The target is a DUF4304 domain-containing protein from Bacillaceae.

Target sequence: MTKEELVKFLDGLFKTNSFIKKGRKWTMTNDELIKIIILSRSRFGNYYYLDYGITIKNIELDGLVMHIYHSLGSLNGSDFTRMMNLLNLDTSITDKDRKEELENLIQNEIFTFFSAINNENDLLSNLKNRENLNDVPLCVKKYYQIK

Starting nanobody, numbered sequentially along the chain: EVQLVESGGGLVQPGGSLRLSCAASGFTFDYYNDYWVRQAPGKGLEWVATIRYGDDNKYYVDSVKGRFTISRDNAKKSLYLQMNSLRAEDTAVYYCARRLGGHFPGSDDGSDGEYRGQGTLVTVSS

Folding the sequences together gives this model.
Amino acid sequence: MTKEELVKFLDGLFKTNSFIKKGRKWTMTNDELIKIIILSRSRFGNYYYLDYGITIKNIELDGLVMHIYHSLGSLNGSDFTRMMNLLNLDTSITDKDRKEELENLIQNEIFTFFSAINNENDLLSNLKNRENLNDVPLCVKKYYQIK
Amino acid sequence: EVQLVESGGGLVQPGGSLRLSCAASGFTFDYYNDYWVRQAPGKGLEWVATIRYGDDNKYYVDSVKGRFTISRDNAKKSLYLQMNSLRAEDTAVYYCARRLGGHFPGSDDGSDGEYRGQGTLVTVSS
Repeated sequence: MTKEELVKFLDGLFKTNSFIKKGRKWTMTNDELIKIIILSRSRFGNYYYLDYGITIKNIELDGLVMHIYHSLGSLNGSDFTRMMNLLNLDTSITDKDRKEELENLIQNEIFTFFSAINNENDLLSNLKNRENLNDVPLCVKKYYQIK
Repeated sequence: EVQLVESGGGLVQPGGSLRLSCAASGFTFDYYNDYWVRQAPGKGLEWVATIRYGDDNKYYVDSVKGRFTISRDNAKKSLYLQMNSLRAEDTAVYYCARRLGGHFPGSDDGSDGEYRGQGTLVTVSS
């Protein structure tokens, strides 16, 4: 599978789920939040990252790309090695298997995360249920007055 | 200027242990996912282990689970890989690397904010 084929596949999947593509980003925007998905290439090989998260429209980004950040595999690590191989285009995985397995991973992690968070109240509830907030930027912690 | 410097590689017998260290300097941000990759002679890069920014969740390639432990000391700005029960197939140049989460300066294919050291050689041989 080429990079162009991967981008085309992901674009079809994300557009079916109401995301709009702008460059290497896919976004879904409502009154309070921007849901973001980004495909990035490693500097060190034909290996990709699929990052996702949320921007809160009421606060500035201050140099961040998004306020709440995850990478595919970060919320569900049970098959992390397979996920890494699916995003490595130098592996011998068939195009059919790569597409099917990537779609399943994206559905089970990214779309599940986004379906649970549709407004700031949902987001705040998500943050308050975490064991810690060490991956949450200071601007978000100040905004919601959380530690 | 940002820098990652690996150390602790060497020659060890099968079943032995090594502890790799990676010293980070010059980084302005602390929003990094840190990881180890390795390259066996004549092979491509293989991801080995990751420690995630914020919650320090740890992930390992299946071939090293239960034998290797990644850790980080933010006060010392150091990343570690404890390697136990080493096997001949673990022979490789090991690189520490870090990738900025939540902050993408624009260049290339969005690979900005990704850094890798020069590597340290681990040889497992009897």

All structures and shifts in binding described here come from computational assessment of predicted interfaces, not from measurement.

## Design 1: E114W

The first change is E to W at position 114, in the binder's CDR3. The glutamate hydrogen-bonds to target S42, R43 and Y49 and rests against F44. If the binder takes on this change, its predicted engagement with the target is impaired.

The tryptophan variant cannot be placed reliably on the target. A bulky indole probably cannot reproduce the carboxylate's hydrogen bonds. The starting nanobody remains the reference, meaning the best design so far and the one that receives the next change.

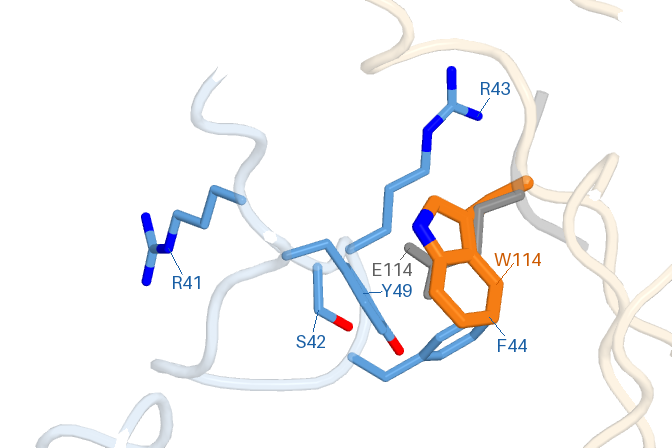
E to W at position 114 beside target R41, S42, R43, F44 and Y49, with the old side chain gray, the new one orange and target residues blue. These views use one predicted model apiece and draw its polar contacts as dashes; the discussion ignores those that don't recur across predictions.

## Design 2: F104L

Next comes F to L at position 104, where the CDR3 phenylalanine lies against target V65. Relative to the reference, the change seems to leave predicted complex formation unaffected.

Leucine only grazes target G63, L64 and V65, which suggests that the aromatic ring contributes little here. The reference keeps F104.

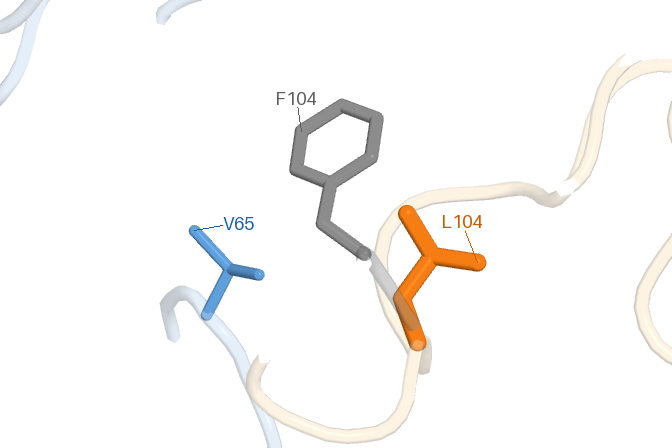
F to L at position 104 near target V65, with the old binder overlaid on the new pose.

## Design 3: D108E

The change of D to E at position 108 lengthens a CDR3 residue whose backbone hydrogen-bonds to target R24. In the model, it doesn't move binding.

Glutamate makes only glancing contact with target K25, so the bond from this position to R24 appears dispensable. D108 stays.

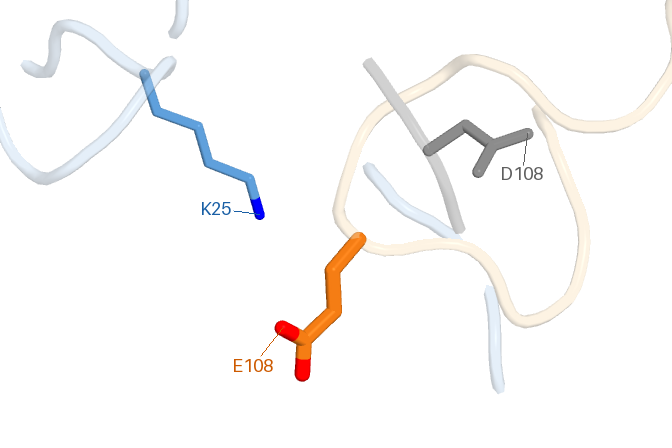
D to E at position 108 near target K25, with the old binder overlaid on the new pose.

## Design 4: G110D

With G to D at position 110, an acid replaces a CDR3 glycine that just brushes target R24 and S40. If the binder adopts it, engagement is expected to be preserved.

Aspartate settles against target S40 but forms no salt bridge, and that extra contact is apparently worth little. The change is not carried forward.

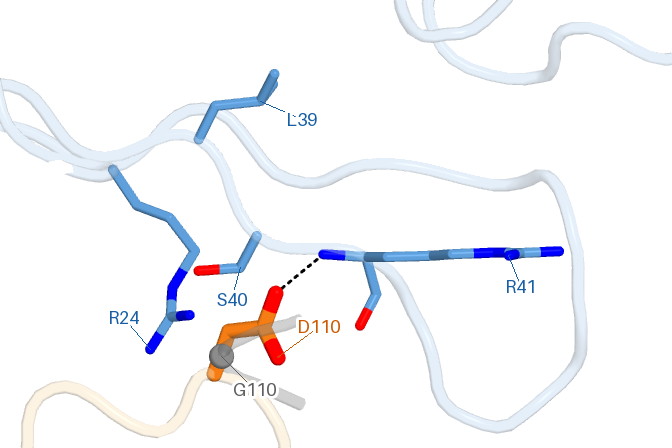
G to D at position 110 with target R24, L39, S40 and R41.

## Design 5: R99N

This design changes R to N at position 99 in CDR3. The arginine forms a salt bridge with target D51, hydrogen-bonds to S40 and Y69, and leans on Y49. Compared with the reference, asparagine is predicted to disfavor complex formation.

No dependable binding arrangement emerges. Asparagine is polar, but it likely lacks both the reach to these target strands and the charge to pair with D51. R99 is retained.

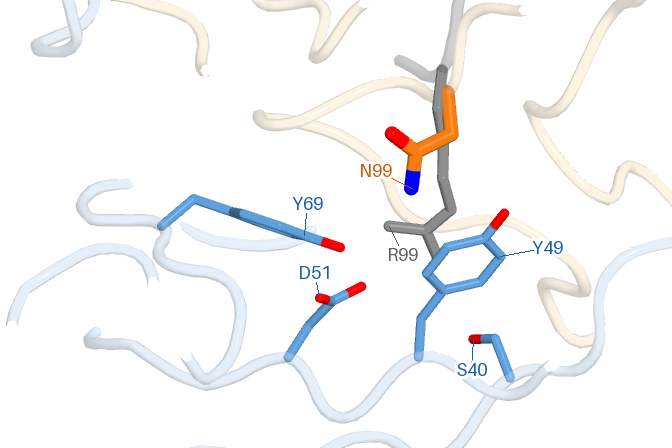
R to N at position 99 with target S40, Y49, D51 and Y69.

## Design 6: E114V

The change of E to V at position 114 replaces the glutamate bonded to target S42, R43 and Y49 with a small, branched hydrocarbon. It merits a look because it impairs computed binding.

The model cannot settle on a complex. Since compact valine fares poorly just as tryptophan does, lost polar interactions are a likelier explanation than crowding alone. The reference is unchanged.

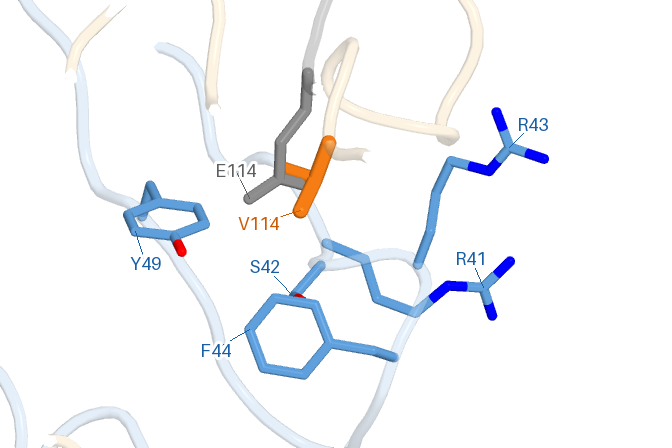
E to V at position 114 with target R41, S42, R43, F44 and Y49.

## Design 7: E114Y

Here the change is E to Y at position 114, putting a phenol where the carboxylate meets target Y49 and the loop from S42 to F44. If the binder takes on tyrosine, its modelled engagement is impaired.

The binder's placement is again uncertain. A hydroxyl on a rigid ring seems no substitute for glutamate's charge and hydrogen-bonding geometry, and E114 stays.

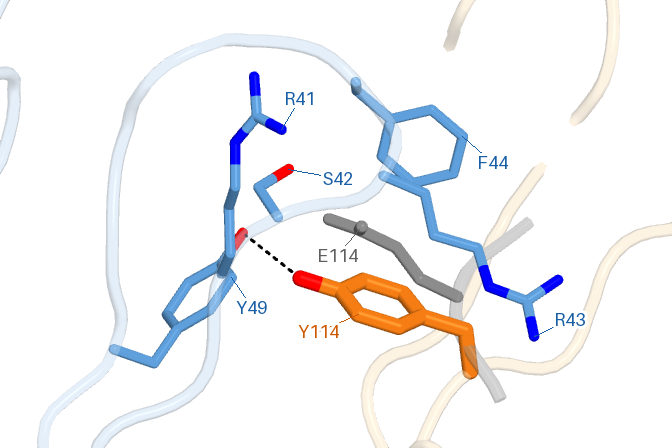
E to Y at position 114 with target R41, S42, R43, F44 and Y49.

## Design 8: G101P

The change of G to P at position 101 alters a CDR3 glycine in faint contact with target Y69. Relative to the reference, it is predicted to favor complex formation.

The proline ring now sits against Y69. Elsewhere, the backbone of binder G102 gains a hydrogen bond to target D51, and binder D112 forms a salt bridge with target R43. Proline plausibly helps both by covering the tyrosine with nonpolar surface and by restricting a flexible loop. This design becomes the reference.

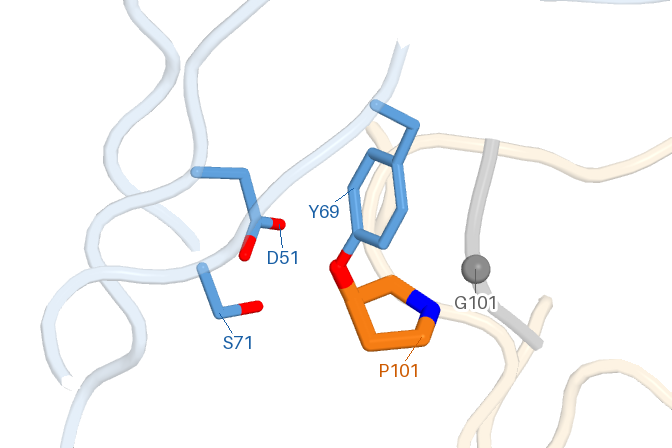
G to P at position 101 with target D51, Y69 and S71.

## Design 9: G110E

Next is G to E at position 110, where the glycine has no consistent target contact in the new reference. The change doesn't shift predicted binding.

Glutamate only skims target R41 and R43. Binder Y31 gains contact with target Y69, while binder R99 and G106 gain hydrogen bonds to target S71 and R24, respectively, without evident benefit. Neither acid tried here finds a firm charged partner, which may explain why neither helps. G110 remains.

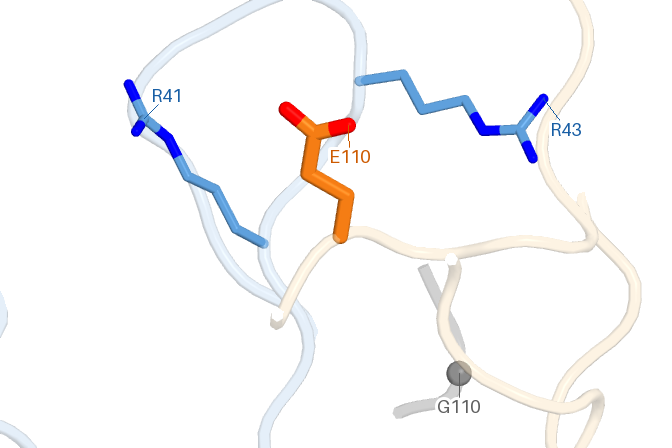
G to E at position 110 near target R41 and R43, with the old binder overlaid on the new pose.

## Design 10: G102K

This design changes G to K at position 102, where the CDR3 backbone hydrogen-bonds to target D51. If the binder takes on lysine, its engagement is expected to hold steady.

Lysine lies along target D51 and Y69, and the binder shifts. Binder H103 meets Y69, but the backbone bond to D51 is lost, as is the salt bridge from binder D112 to target R43. Gains and losses may cancel, and the change is set aside.

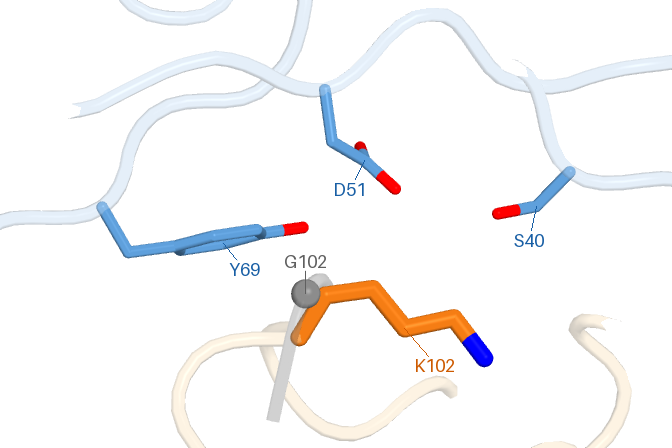
G to K at position 102 with target S40, D51 and Y69.

## Design 11: R99G

The change of R to G at position 99 removes the side chain that pairs with target D51 and rests on Y49. Against the reference, it is predicted to disfavor complex formation strongly.

The model finds no trustworthy placement. Together with the asparagine result, this suggests that the long, positive arginine is an anchor; glycine may also loosen the base of CDR3. The reference keeps R99.

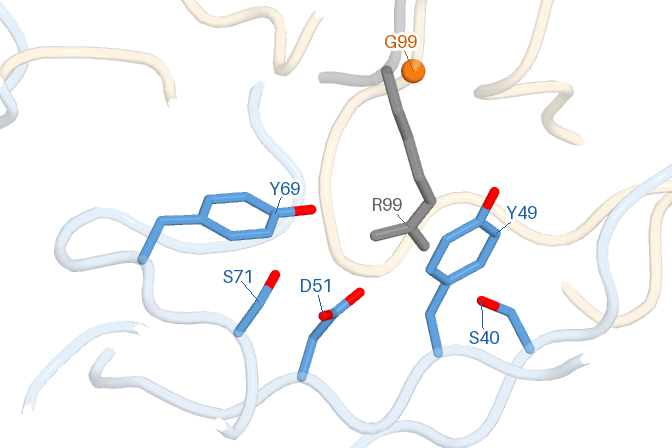
R to G at position 99 with target S40, Y49, D51, Y69 and S71.

## Design 12: Y53N

In CDR2, Y to N at position 53 replaces a tyrosine that lies against target N134 and D135 and hydrogen-bonds to the N134 backbone. The change is instructive because it doesn't move computed binding.

Asparagine makes no lasting contact with the target. The tyrosine's interactions therefore seem to count for little, however convincing they look in a structure. Y53 stays.

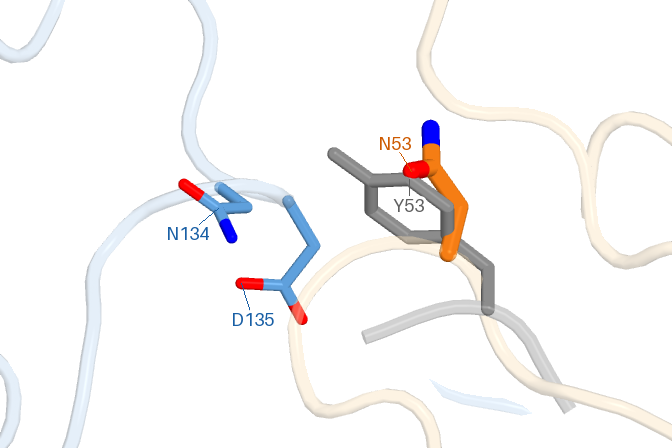
Y to N at position 53 with target N134 and D135.

## Design 13: H103M

The change of H to M at position 103 affects a CDR3 histidine that only brushes target G63 and V65. If the binder takes on methionine, its predicted engagement is enhanced.

M103 nestles against target M66, Y69 and P137, and its backbone hydrogen-bonds to that of V65. Binder F104 and P105 come to rest on target L64 and G63, respectively. A flexible, nonpolar side chain probably suits this largely hydrophobic patch better than imidazole does.

That apparently outweighs the loss of the links from binder R52, G102 and D112 to target S74, D51 and R43, respectively. The new reference carries P101 and M103.

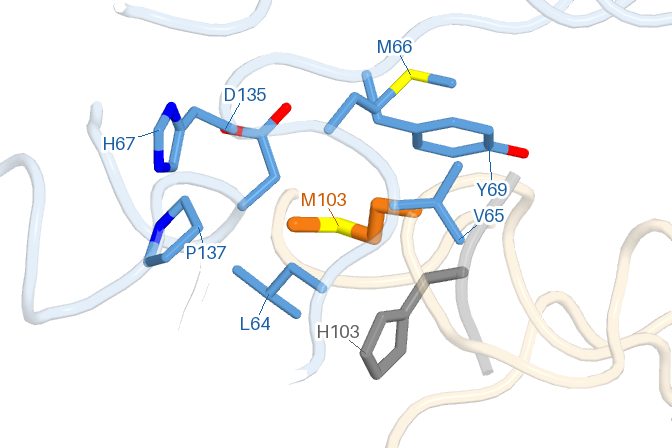
H to M at position 103 with target L64, V65, M66, H67, Y69, D135 and P137.

## Design 14: Y53F

With Y to F at position 53, the CDR2 ring that now rests on target D135 loses its hydroxyl. Relative to the reference, modelled complex formation seems unaffected.

Phenylalanine keeps the D135 contact and also reaches target Y69. As the asparagine variant suggests, this position appears tolerant, with little to gain or lose. The change is not kept.

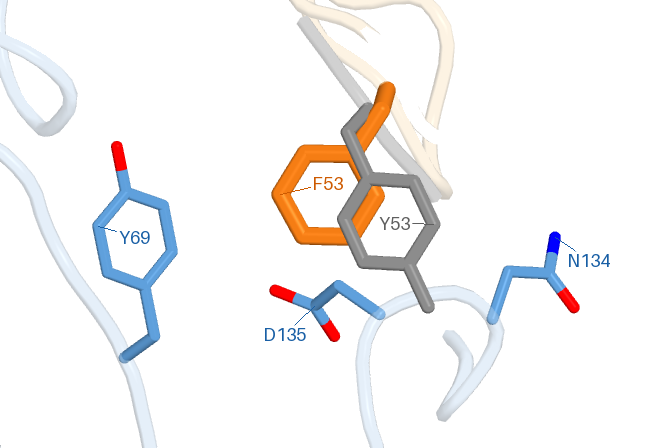
Y to F at position 53 with target Y69, N134 and D135.

## Design 15: P105L

Next comes P to L at position 105, where the CDR3 proline sits against target G63. The change deserves attention because it impairs predicted binding.

Leucine gives up G63 and only grazes target S40 and V65. Binder R99 gains a hydrogen bond to S40, and binder D55 no longer sits near the like charge of target D135, but these do not compensate. Proline may hold the loop in a shape that fits the target, and it stays.

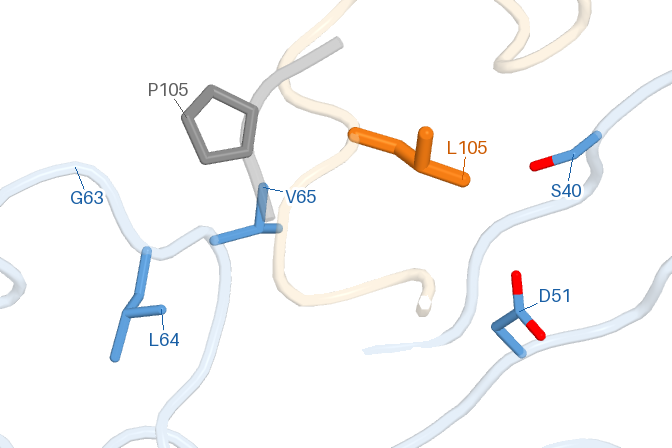
P to L at position 105 with target S40, D51, G63, L64 and V65.

## Design 16: G102V

This design changes G to V at position 102. In the current reference, the glycine is only in loose contact with target I38, D51, V65, M66 and Y69. If the binder takes on valine, its engagement is predicted to be greatly enhanced.

Valine fits against I38, D51 and Y69 on the target's strands, and binder D109 gains contact with target R24. A short, branched side chain likely fills space that glycine leaves empty. Lysine may be too long or polar to do the same, although it is tested without M103, so the comparison is imperfect. V102 joins the reference.

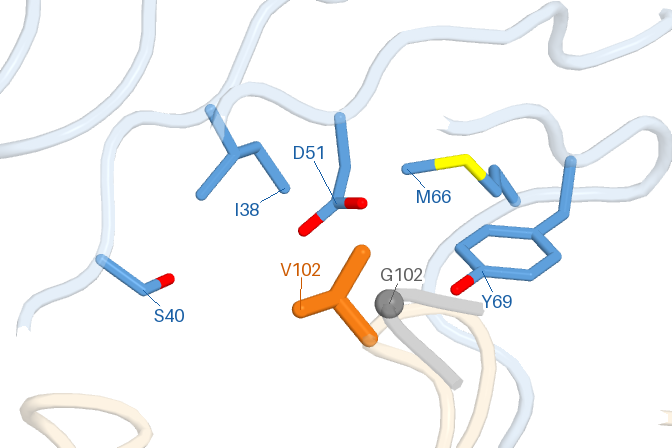
G to V at position 102 with target I38, S40, D51, M66 and Y69.

## Design 17: R52N

The change of R to N at position 52 shortens a CDR2 residue that now forms a salt bridge with target D135 and hydrogen-bonds to the Y69 backbone. Relative to the reference, it is predicted to disfavor complex formation.

Asparagine loses those interactions and scarcely reaches target S74. Binder W47 gains contact with target Y47, but binder Y35, L45 and S111 lose their links to target Y49, F44 and R43, respectively. Arginine's length and charge may thus help seat the whole nanobody. R52 is retained.

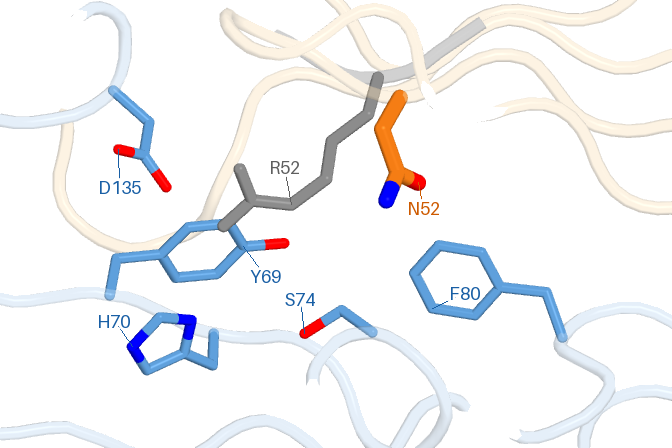
R to N at position 52 with target Y69, H70, S74, F80 and D135.

## What the predictions favor

The best design overall is design 16, which combines G to P at position 101, G to V at position 102 and H to M at position 103. Its predicted binding is far better than that of the starting nanobody, and its interface is modelled with confidence.

Final sequence: EVQLVESGGGLVQPGGSLRLSCAASGFTFDYYNDYWVRQAPGKGLEWVATIRYGDDNKYYVDSVKGRFTISRDNAKKSLYLQMNSLRAEDTAVYYCARRLPVMFPGSDDGSDGEYRGQGTLVTVSS

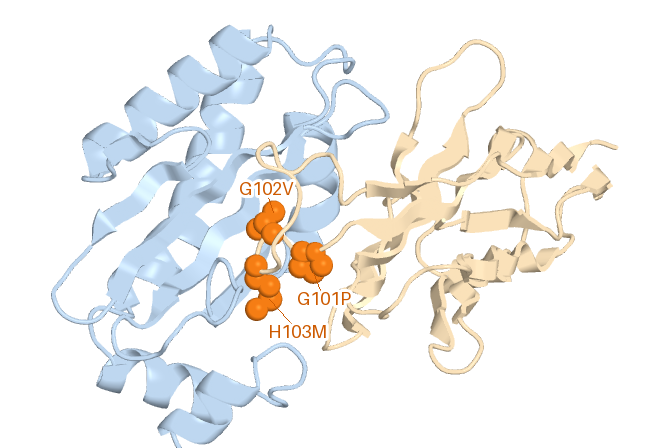
The final complex, with the target pale blue, the binder pale orange and side chains that differ from the start as orange spheres.

The predictions favor a binder that keeps its charged anchors: arginine at 99 for target D51, glutamate at 114 for target S42, R43 and Y49, and arginine at 52 for target D135 and the Y69 backbone. Alongside these, they favor nonpolar CDR3 residues around target Y69, with a rigid proline at 101, a compact valine at 102 and a flexible methionine at 103. Proline at 105 is preferred over leucine beside target G63.

Binder W47, T50 and Y59 also cover the target helix around F80, and binder L45 and R116 meet target F44, though no design tests their importance.

The changes tried at binder positions 53, 104, 108 and 110 make little predicted difference, even when they add an acid near the target's arginines. What the predictions argue against is replacing a charged anchor with an uncharged residue, whether small, polar or aromatic, or giving up the proline at 105.